The target is a bacterial protein of the glyoxalase/bleomycin resistance protein/dioxygenase family, and the binder is an antibody Fv.

Target: MKRFHIALAVANLDDSIADYSRRLGQPPSAIVPGKYAMWRTDLLNFSINETPAQAGQLRHVGFEDDSAAAYSSSVDVNGLEWELFSAAEQDARIVSTYGKAVRSTPL

Starting design: VH: EVKLVESGGGLVKPGGSLKLSCAASGFTLSSFIMSWVRQTADKRLEWVASINLLGSTFYSGSVKGRFTISRDIARNILYLQMSSLRSEDTAMYYCARVKRNSGALEHWGQGTLVTVSS VL: DVVVTQTPLSLPVSLGDQASISCRSSEVVVNLDWDPFLEWYLQKPGQSPKLLIYKGHLRNPGVPDRFSGSGSGTDFTLKISRVEAEDLGVYYCFDSFHVPMKFGGGTKLEIK

Structure prediction before any mutation:
Amino acid sequence: MKRFHIALAVANLDDSIADYSRRLGQPPSAIVPGKYAMWRTDLLNFSINETPAQAGQLRHVGFEDDSAAAYSSSVDVNGLEWELFSAAEQDARIVSTYGKAVRSTPL
Amino acid sequence: EVKLVESGGGLVKPGGSLKLSCAASGFTLSSFIMSWVRQTADKRLEWVASINLLGSTFYSGSVKGRFTISRDIARNILYLQMSSLRSEDTAMYYCARVKRNSGALEHWGQGTLVTVSS
Amino acid sequence: DVVVTQTPLSLPVSLGDQASISCRSSEVVVNLDWDPFLEWYLQKPGQSPKLLIYKGHLRNPGVPDRFSGSGSGTDFTLKISRVEAEDLGVYYCFDSFHVPMKFGGGTKLEIK
């Protein structure tokens, strides 16, 4: 399973969760209150961080890939960072960074 | 080529006001997050204020309520309006452009000196 | 407010030495996508600060390969593999993740 990953800086997490859940047609797959939310659709891994001073910025892109052995990243010719990671690594990262995710929502 | 040129510094008495300008060239000011950073005589750096892509403003606790960051998009100028100045506001003031996709201050001006003294 | 602590405050070296500078934030600056908002700057005498490392580990264009950044969570390190005369000056780390944003206190890299 391979998903395209997009990460944005947002001004207000709750407002953004409402807006992006409507656009993506599902609630977030993981929420860390006041800090982070991520959606996993069939093709997309879409994440946001509440960093008001940085709001409106694309942070990076990449691929979530179940065959990835370890996290890696590179910078493209235009200065944009591309990440590669597995869903299991991302889930473990959420727990290790912020404690347990508030919820996972299967589709 | 990106250039940032600060001006408007000088000597001012405590309680006074001063408006700093940062003339930007080589890029459109409103397409980047912009910041003011100051450096005191002991070489410590302090973030002062930022204006994000949405036009929202953020301030350090030491200046909140006394300083206002703003911009003139048509003239491509960033401002810092300072009021109720204190001796601890004495510093070299830099404007800086934030690198896309990060929080990094990638371009800095040469600075303008503000001295607050009786 | 976040507190950013930088050590050492002074780092005397001989040219060609390896140098290592530590930065610790009182709160996590690494987000869930391995994307820290932690930067390193060099200020040479008489100059404005210049960006060396962004996102904790990425070299800004034009920065020599002898500079490397690493770290996670709250603890970050800048290494210089072989110090050259042009590397002398004051190094600052910067937490751009939190508001208010905070610089470390600086590390002066100087000749023994």

The site spans a target loop from T51 to L58, strands carrying Y36, S47, R59 and H60, and a helix bearing R93, I94 and Y98. Binder residues are always marked heavy or light, and unmarked ones are the target's. Numbering is sequential along each chain. All structures and outcomes here are computed, not measured.

Light L32 rests against Y36, I94, T97 and Y98. What's your call on L to A at light position 32: keep, cut, or indifferent?

Prediction: Keep; modelled binding improves, making this mutant the incumbent, the base for further swaps. Alanine trades T97 for R93 and adds a backbone hydrogen bond to Y98, while light N31 gains one to N49. A smaller side chain probably lets the loop settle against the helix.

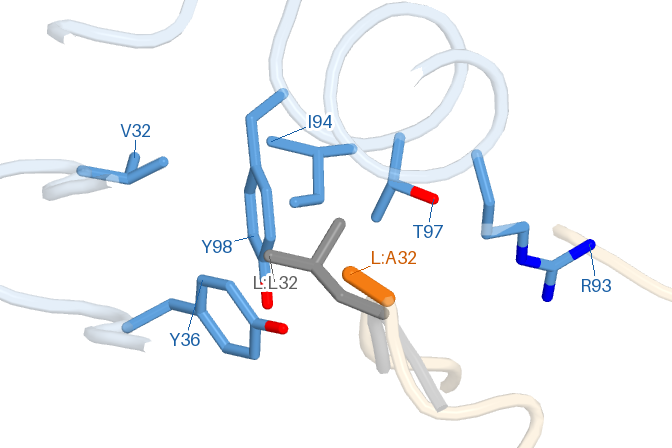
L to A at light 32 near Y36, I94 and Y98, with the old side chain gray, the new orange and target residues blue. Here and below, any dashes link polar atoms that lie close in one sampled model; only those that persist from model to model count as bonds in the text.

Light D33 hydrogen-bonds to Y36 and S47, while light K55 bonds to R59's backbone and salt-bridges E81. Does the binder attach better with D to Y at light position 33 plus K to Y at light position 55?

Prediction: No, it is expected to attach far less well. No reliable pose emerges, so contacts cannot explain the loss.

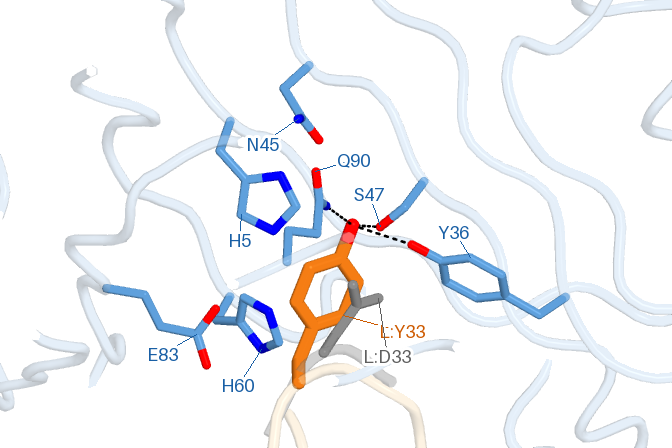
D to Y at light 33, with Y36, S47 and H60.

Heavy F58 lies against P52 and A53. Does F to I at heavy position 58 improve affinity?

Prediction: No, predicted affinity drops. Isoleucine keeps P52 but loses A53, suggesting that a flat ring covers this stretch better.

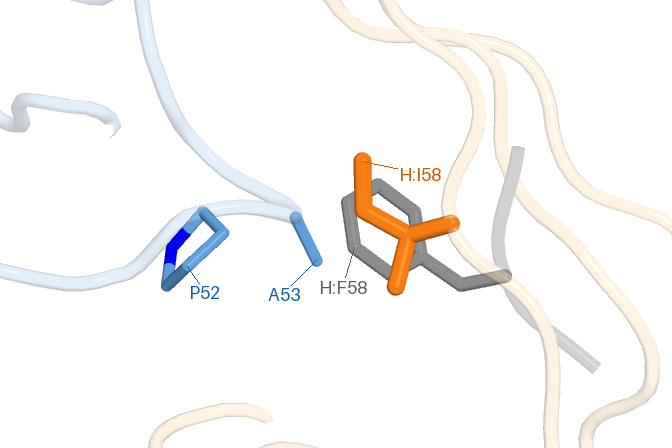
F to I at heavy 58, with P52 and A53.

Besides its hydrogen bonds, light D33 nestles against Y36 and H60. Keep, cut, or indifferent: D to Y at light position 33 alone?

Prediction: Cut; computed binding worsens sharply. Tyrosine abandons those partners for R93, and light A32 loses I94 and Y98. The ring seems too large for aspartate's polar niche.

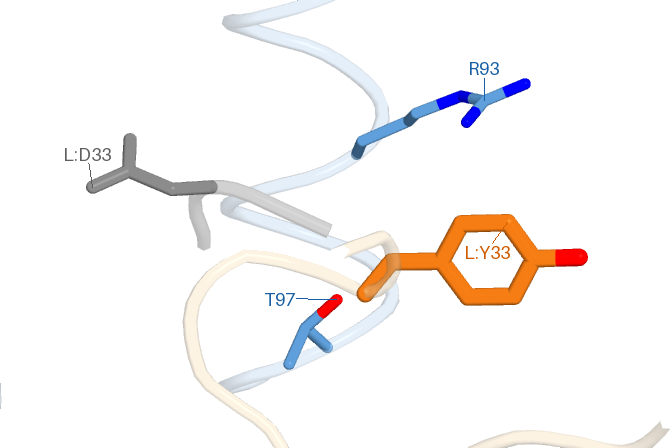
D to Y at light 33 near R93 and T97, with the old binder laid onto the new pose.

Heavy S102 hydrogen-bonds to Q57 through its own backbone. Does the binder hold on better after S to L at heavy position 102?

Prediction: No, its modelled hold is far weaker. The Q57 bond survives, but light K55 loses its bond to R59, and light D35 swaps its packing against R59 and H60 for a hydrogen bond to H60. The added bulk may unsettle these neighbours.

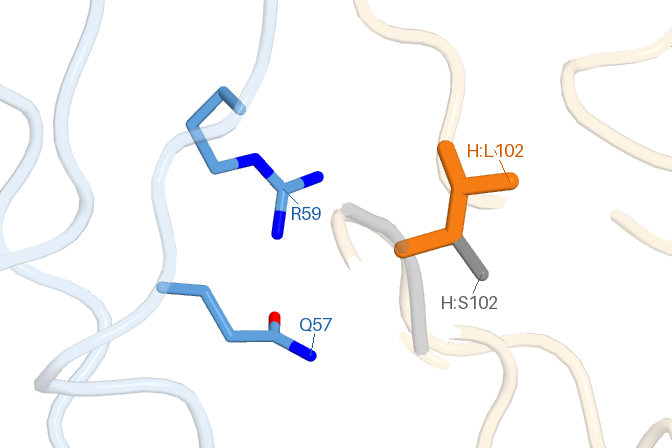
S to L at heavy 102, with Q57 and R59.

Heavy L53 touches G56 and Q57, and light A32 meets Y36 and the helix. Does affinity rise with L to S at heavy position 53 plus A to V at light position 32?

Prediction: No, expected affinity falls. Serine only grazes A55 and G56, and valine lacks the backbone bond to Y98. Either loss could be responsible.

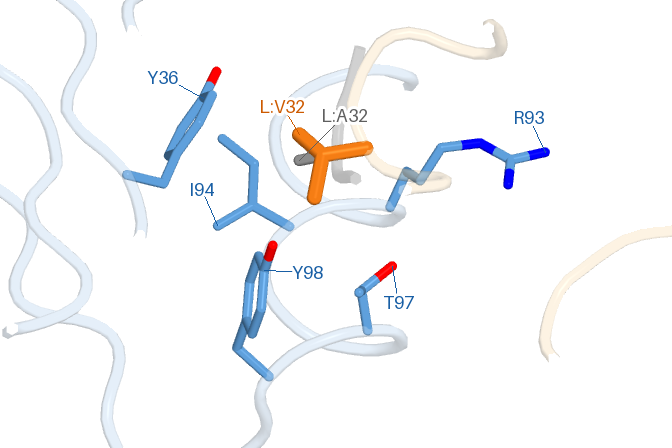
A to V at light 32, with Y36, I94, T97 and Y98.

Heavy S102 bonds to Q57, and light D33 to Y36 and S47. What's your verdict on S to N at heavy position 102 with D to T at light position 33?

Prediction: Cut; predicted binding is far worse. Asparagine retains the backbone bond, but threonine merely brushes H60, E83 and T97. Losing aspartate's bonds is a plausible cause, though neither swap is tested alone.

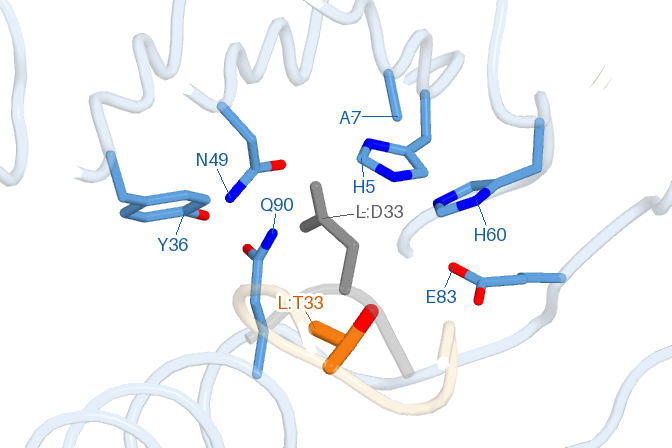
D to T at light 33, with Y36, H60 and E83.

Back to heavy F58, which covers P52 and A53. Does the binder attach better after F to R at heavy position 58?

Prediction: No, computed attachment is much poorer, with no dependable pose to inspect. Taken with isoleucine, this suggests the patch prefers a broad nonpolar face.

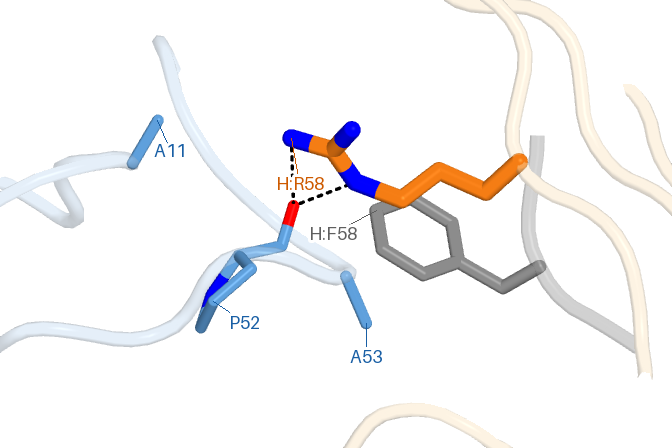
F to R at heavy 58, with A11, P52 and A53.

Heavy S102 and light S96 use their backbones to bond to Q57 and Q54, respectively. Is affinity improved by S to Q at heavy position 102 plus S to D at light position 96?

Prediction: No, modelled affinity is steady, and the incumbent stays. Both bonds persist and aspartate adds another to Q54, while heavy L53 loses Q57. The swaps could be neutral or could cancel out.

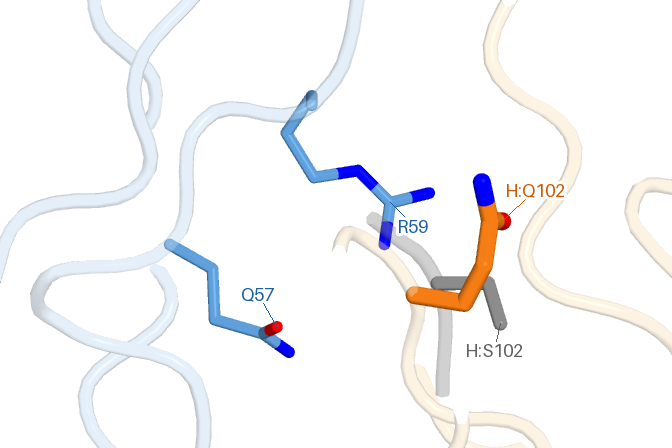
S to Q at heavy 102, with Q57 and R59.

Heavy N52 hydrogen-bonds to the backbone of P52. Keep, cut, or indifferent: N to Y at heavy position 52?

Prediction: Cut; expected binding falls steeply. The pose is too uncertain to read, but a bulky ring may not fit where a short amide meets the target's backbone.

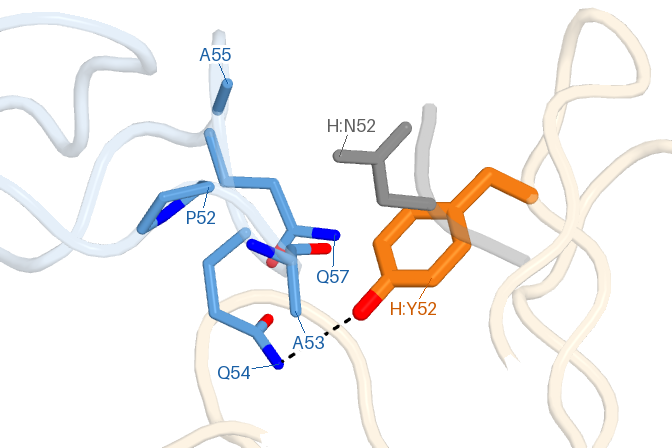
N to Y at heavy 52, with P52, A53 and Q54.

Heavy N101 bonds to L58's backbone and leans on R59. Does N to F at heavy position 101 make the binder attach better?

Prediction: No, predicted attachment is about as before, so asparagine stays. Phenylalanine lies against L58, G79 and L80, and its backbone bonds to Q57. The new contacts apparently offset those lost.

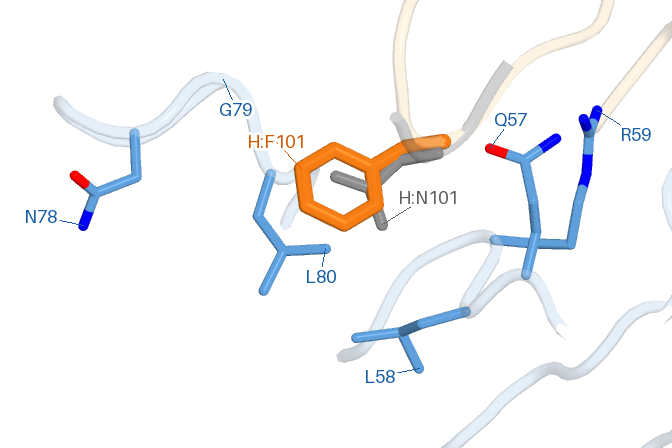
N to F at heavy 101, with Q57, L58, G79 and L80.

Heavy S102 still makes just its backbone bond to Q57. Does S to Y at heavy position 102 raise affinity?

Prediction: No, computed affinity drops. As with leucine, the Q57 bond holds while light K55 loses its bond to R59. Crowding may again matter, although the larger tyrosine costs less, so size cannot be everything.

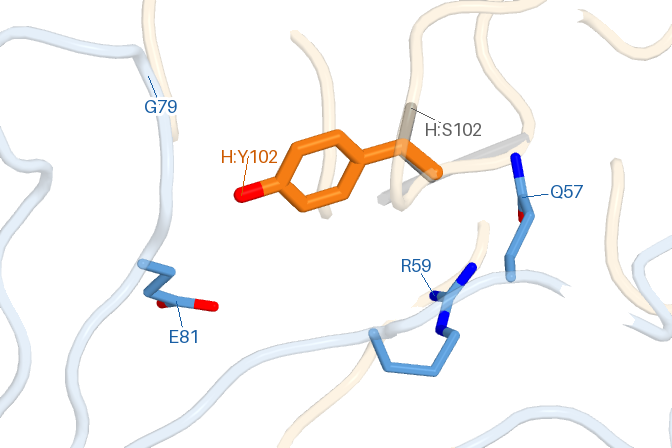
S to Y at heavy 102, with Q57, R59 and E81.

Light P36 skims R59, and light F37 sits against T51, Q54 and R59. How would you call P to I at light position 36 with F to H at light position 37?

Prediction: Keep; modelled binding improves, and both swaps join the incumbent. Isoleucine still hardly reaches R59, while histidine hydrogen-bonds to Q54 and R59. A polar ring plausibly suits these partners, but removing proline may also relax the loop, so credit cannot be assigned.

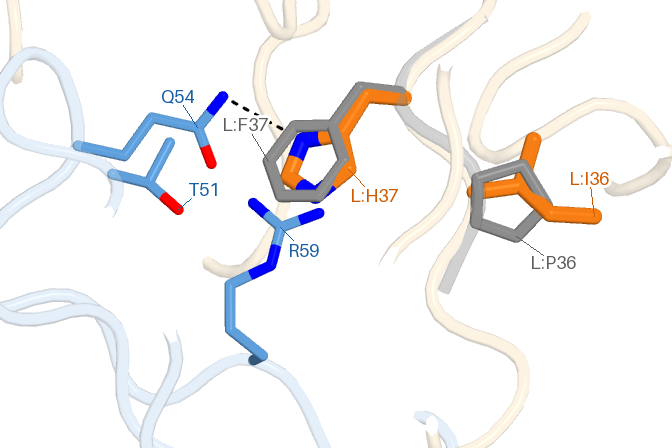
P to I at light 36 and F to H at light 37, with T51, Q54 and R59.

Light A32 now touches Y36, I94 and Y98, with a backbone bond to Y98. Does the binder grip better after A to G at light position 32?

Prediction: No, the expected grip is about the same, and alanine stays. Glycine loses the packing but keeps the bond, suggesting that backbone placement matters more here than side-chain contact.

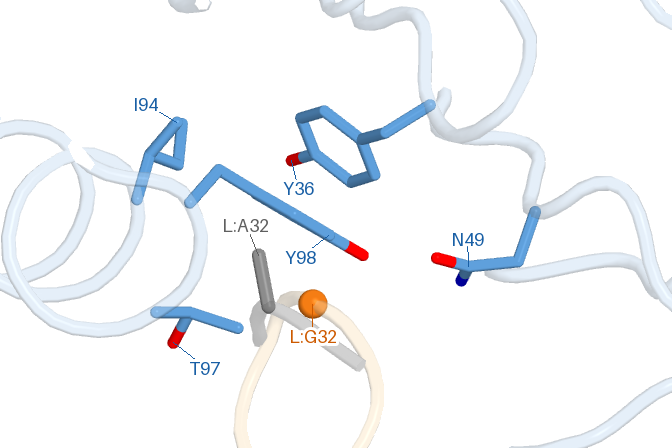
A to G at light 32, with Y36, I94 and Y98.

Light S96 reaches Q54 through a backbone hydrogen bond. Does S to D at light position 96, on its own, improve affinity?

Prediction: Yes, predicted affinity improves, and this mutant becomes the incumbent. Aspartate adds a second bond to Q54, probably because its carboxylate pairs well with glutamine's amide, and light N31 gains a backbone bond to R93. Heavy Q102 may have masked this benefit earlier, though the incumbent has changed since.

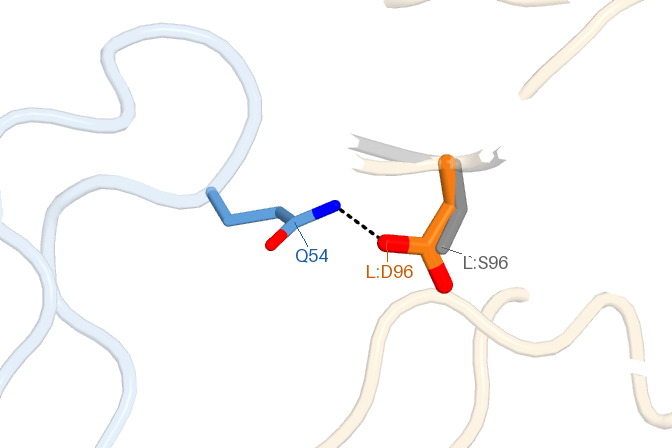
S to D at light 96, with Q54.

That mutant is the best overall, predicted to bind far better than the start. It carries four light-chain swaps: L to A at 32, P to I at 36, F to H at 37 and S to D at 96.

Final design: VH: EVKLVESGGGLVKPGGSLKLSCAASGFTLSSFIMSWVRQTADKRLEWVASINLLGSTFYSGSVKGRFTISRDIARNILYLQMSSLRSEDTAMYYCARVKRNSGALEHWGQGTLVTVSS VL: DVVVTQTPLSLPVSLGDQASISCRSSEVVVNADWDIHLEWYLQKPGQSPKLLIYKGHLRNPGVPDRFSGSGSGTDFTLKISRVEAEDLGVYYCFDDFHVPMKFGGGTKLEIK

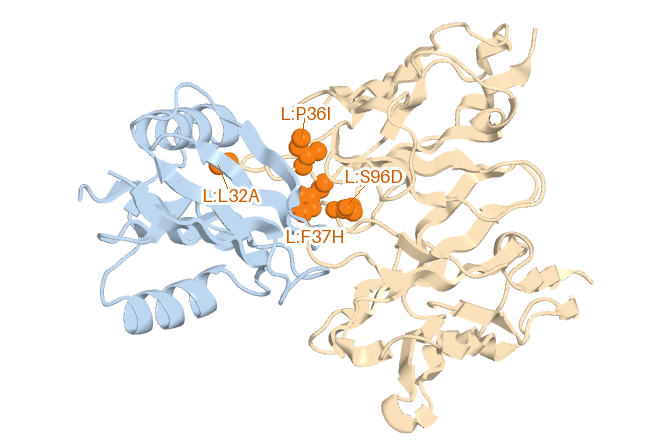
The final complex, with the target pale blue, the binder pale orange and side chains that differ from the start as orange spheres.

So what does this target want? The predictions favor a small residue at light 32 beside the helix, and aspartate at light 33 to bond with Y36 and S47. Around Q54 they favor hydrogen-bonding partners: aspartate at light 96 and histidine at light 37, the latter tested only alongside isoleucine at light 36. At P52 and A53, they favor the short amide of heavy N52 and the aromatic face of heavy F58, while heavy 101 accepts either asparagine or phenylalanine.

The modelled interface also rests on the broad packing of light W34 and on salt bridges from light D35 to R59 and light K55 to E81, though no mutant isolates them. The predictions argue against tyrosine at light 33 or heavy 52, isoleucine or arginine at heavy 58, and bulky hydrophobic side chains at heavy 102, where serine remains the safest choice.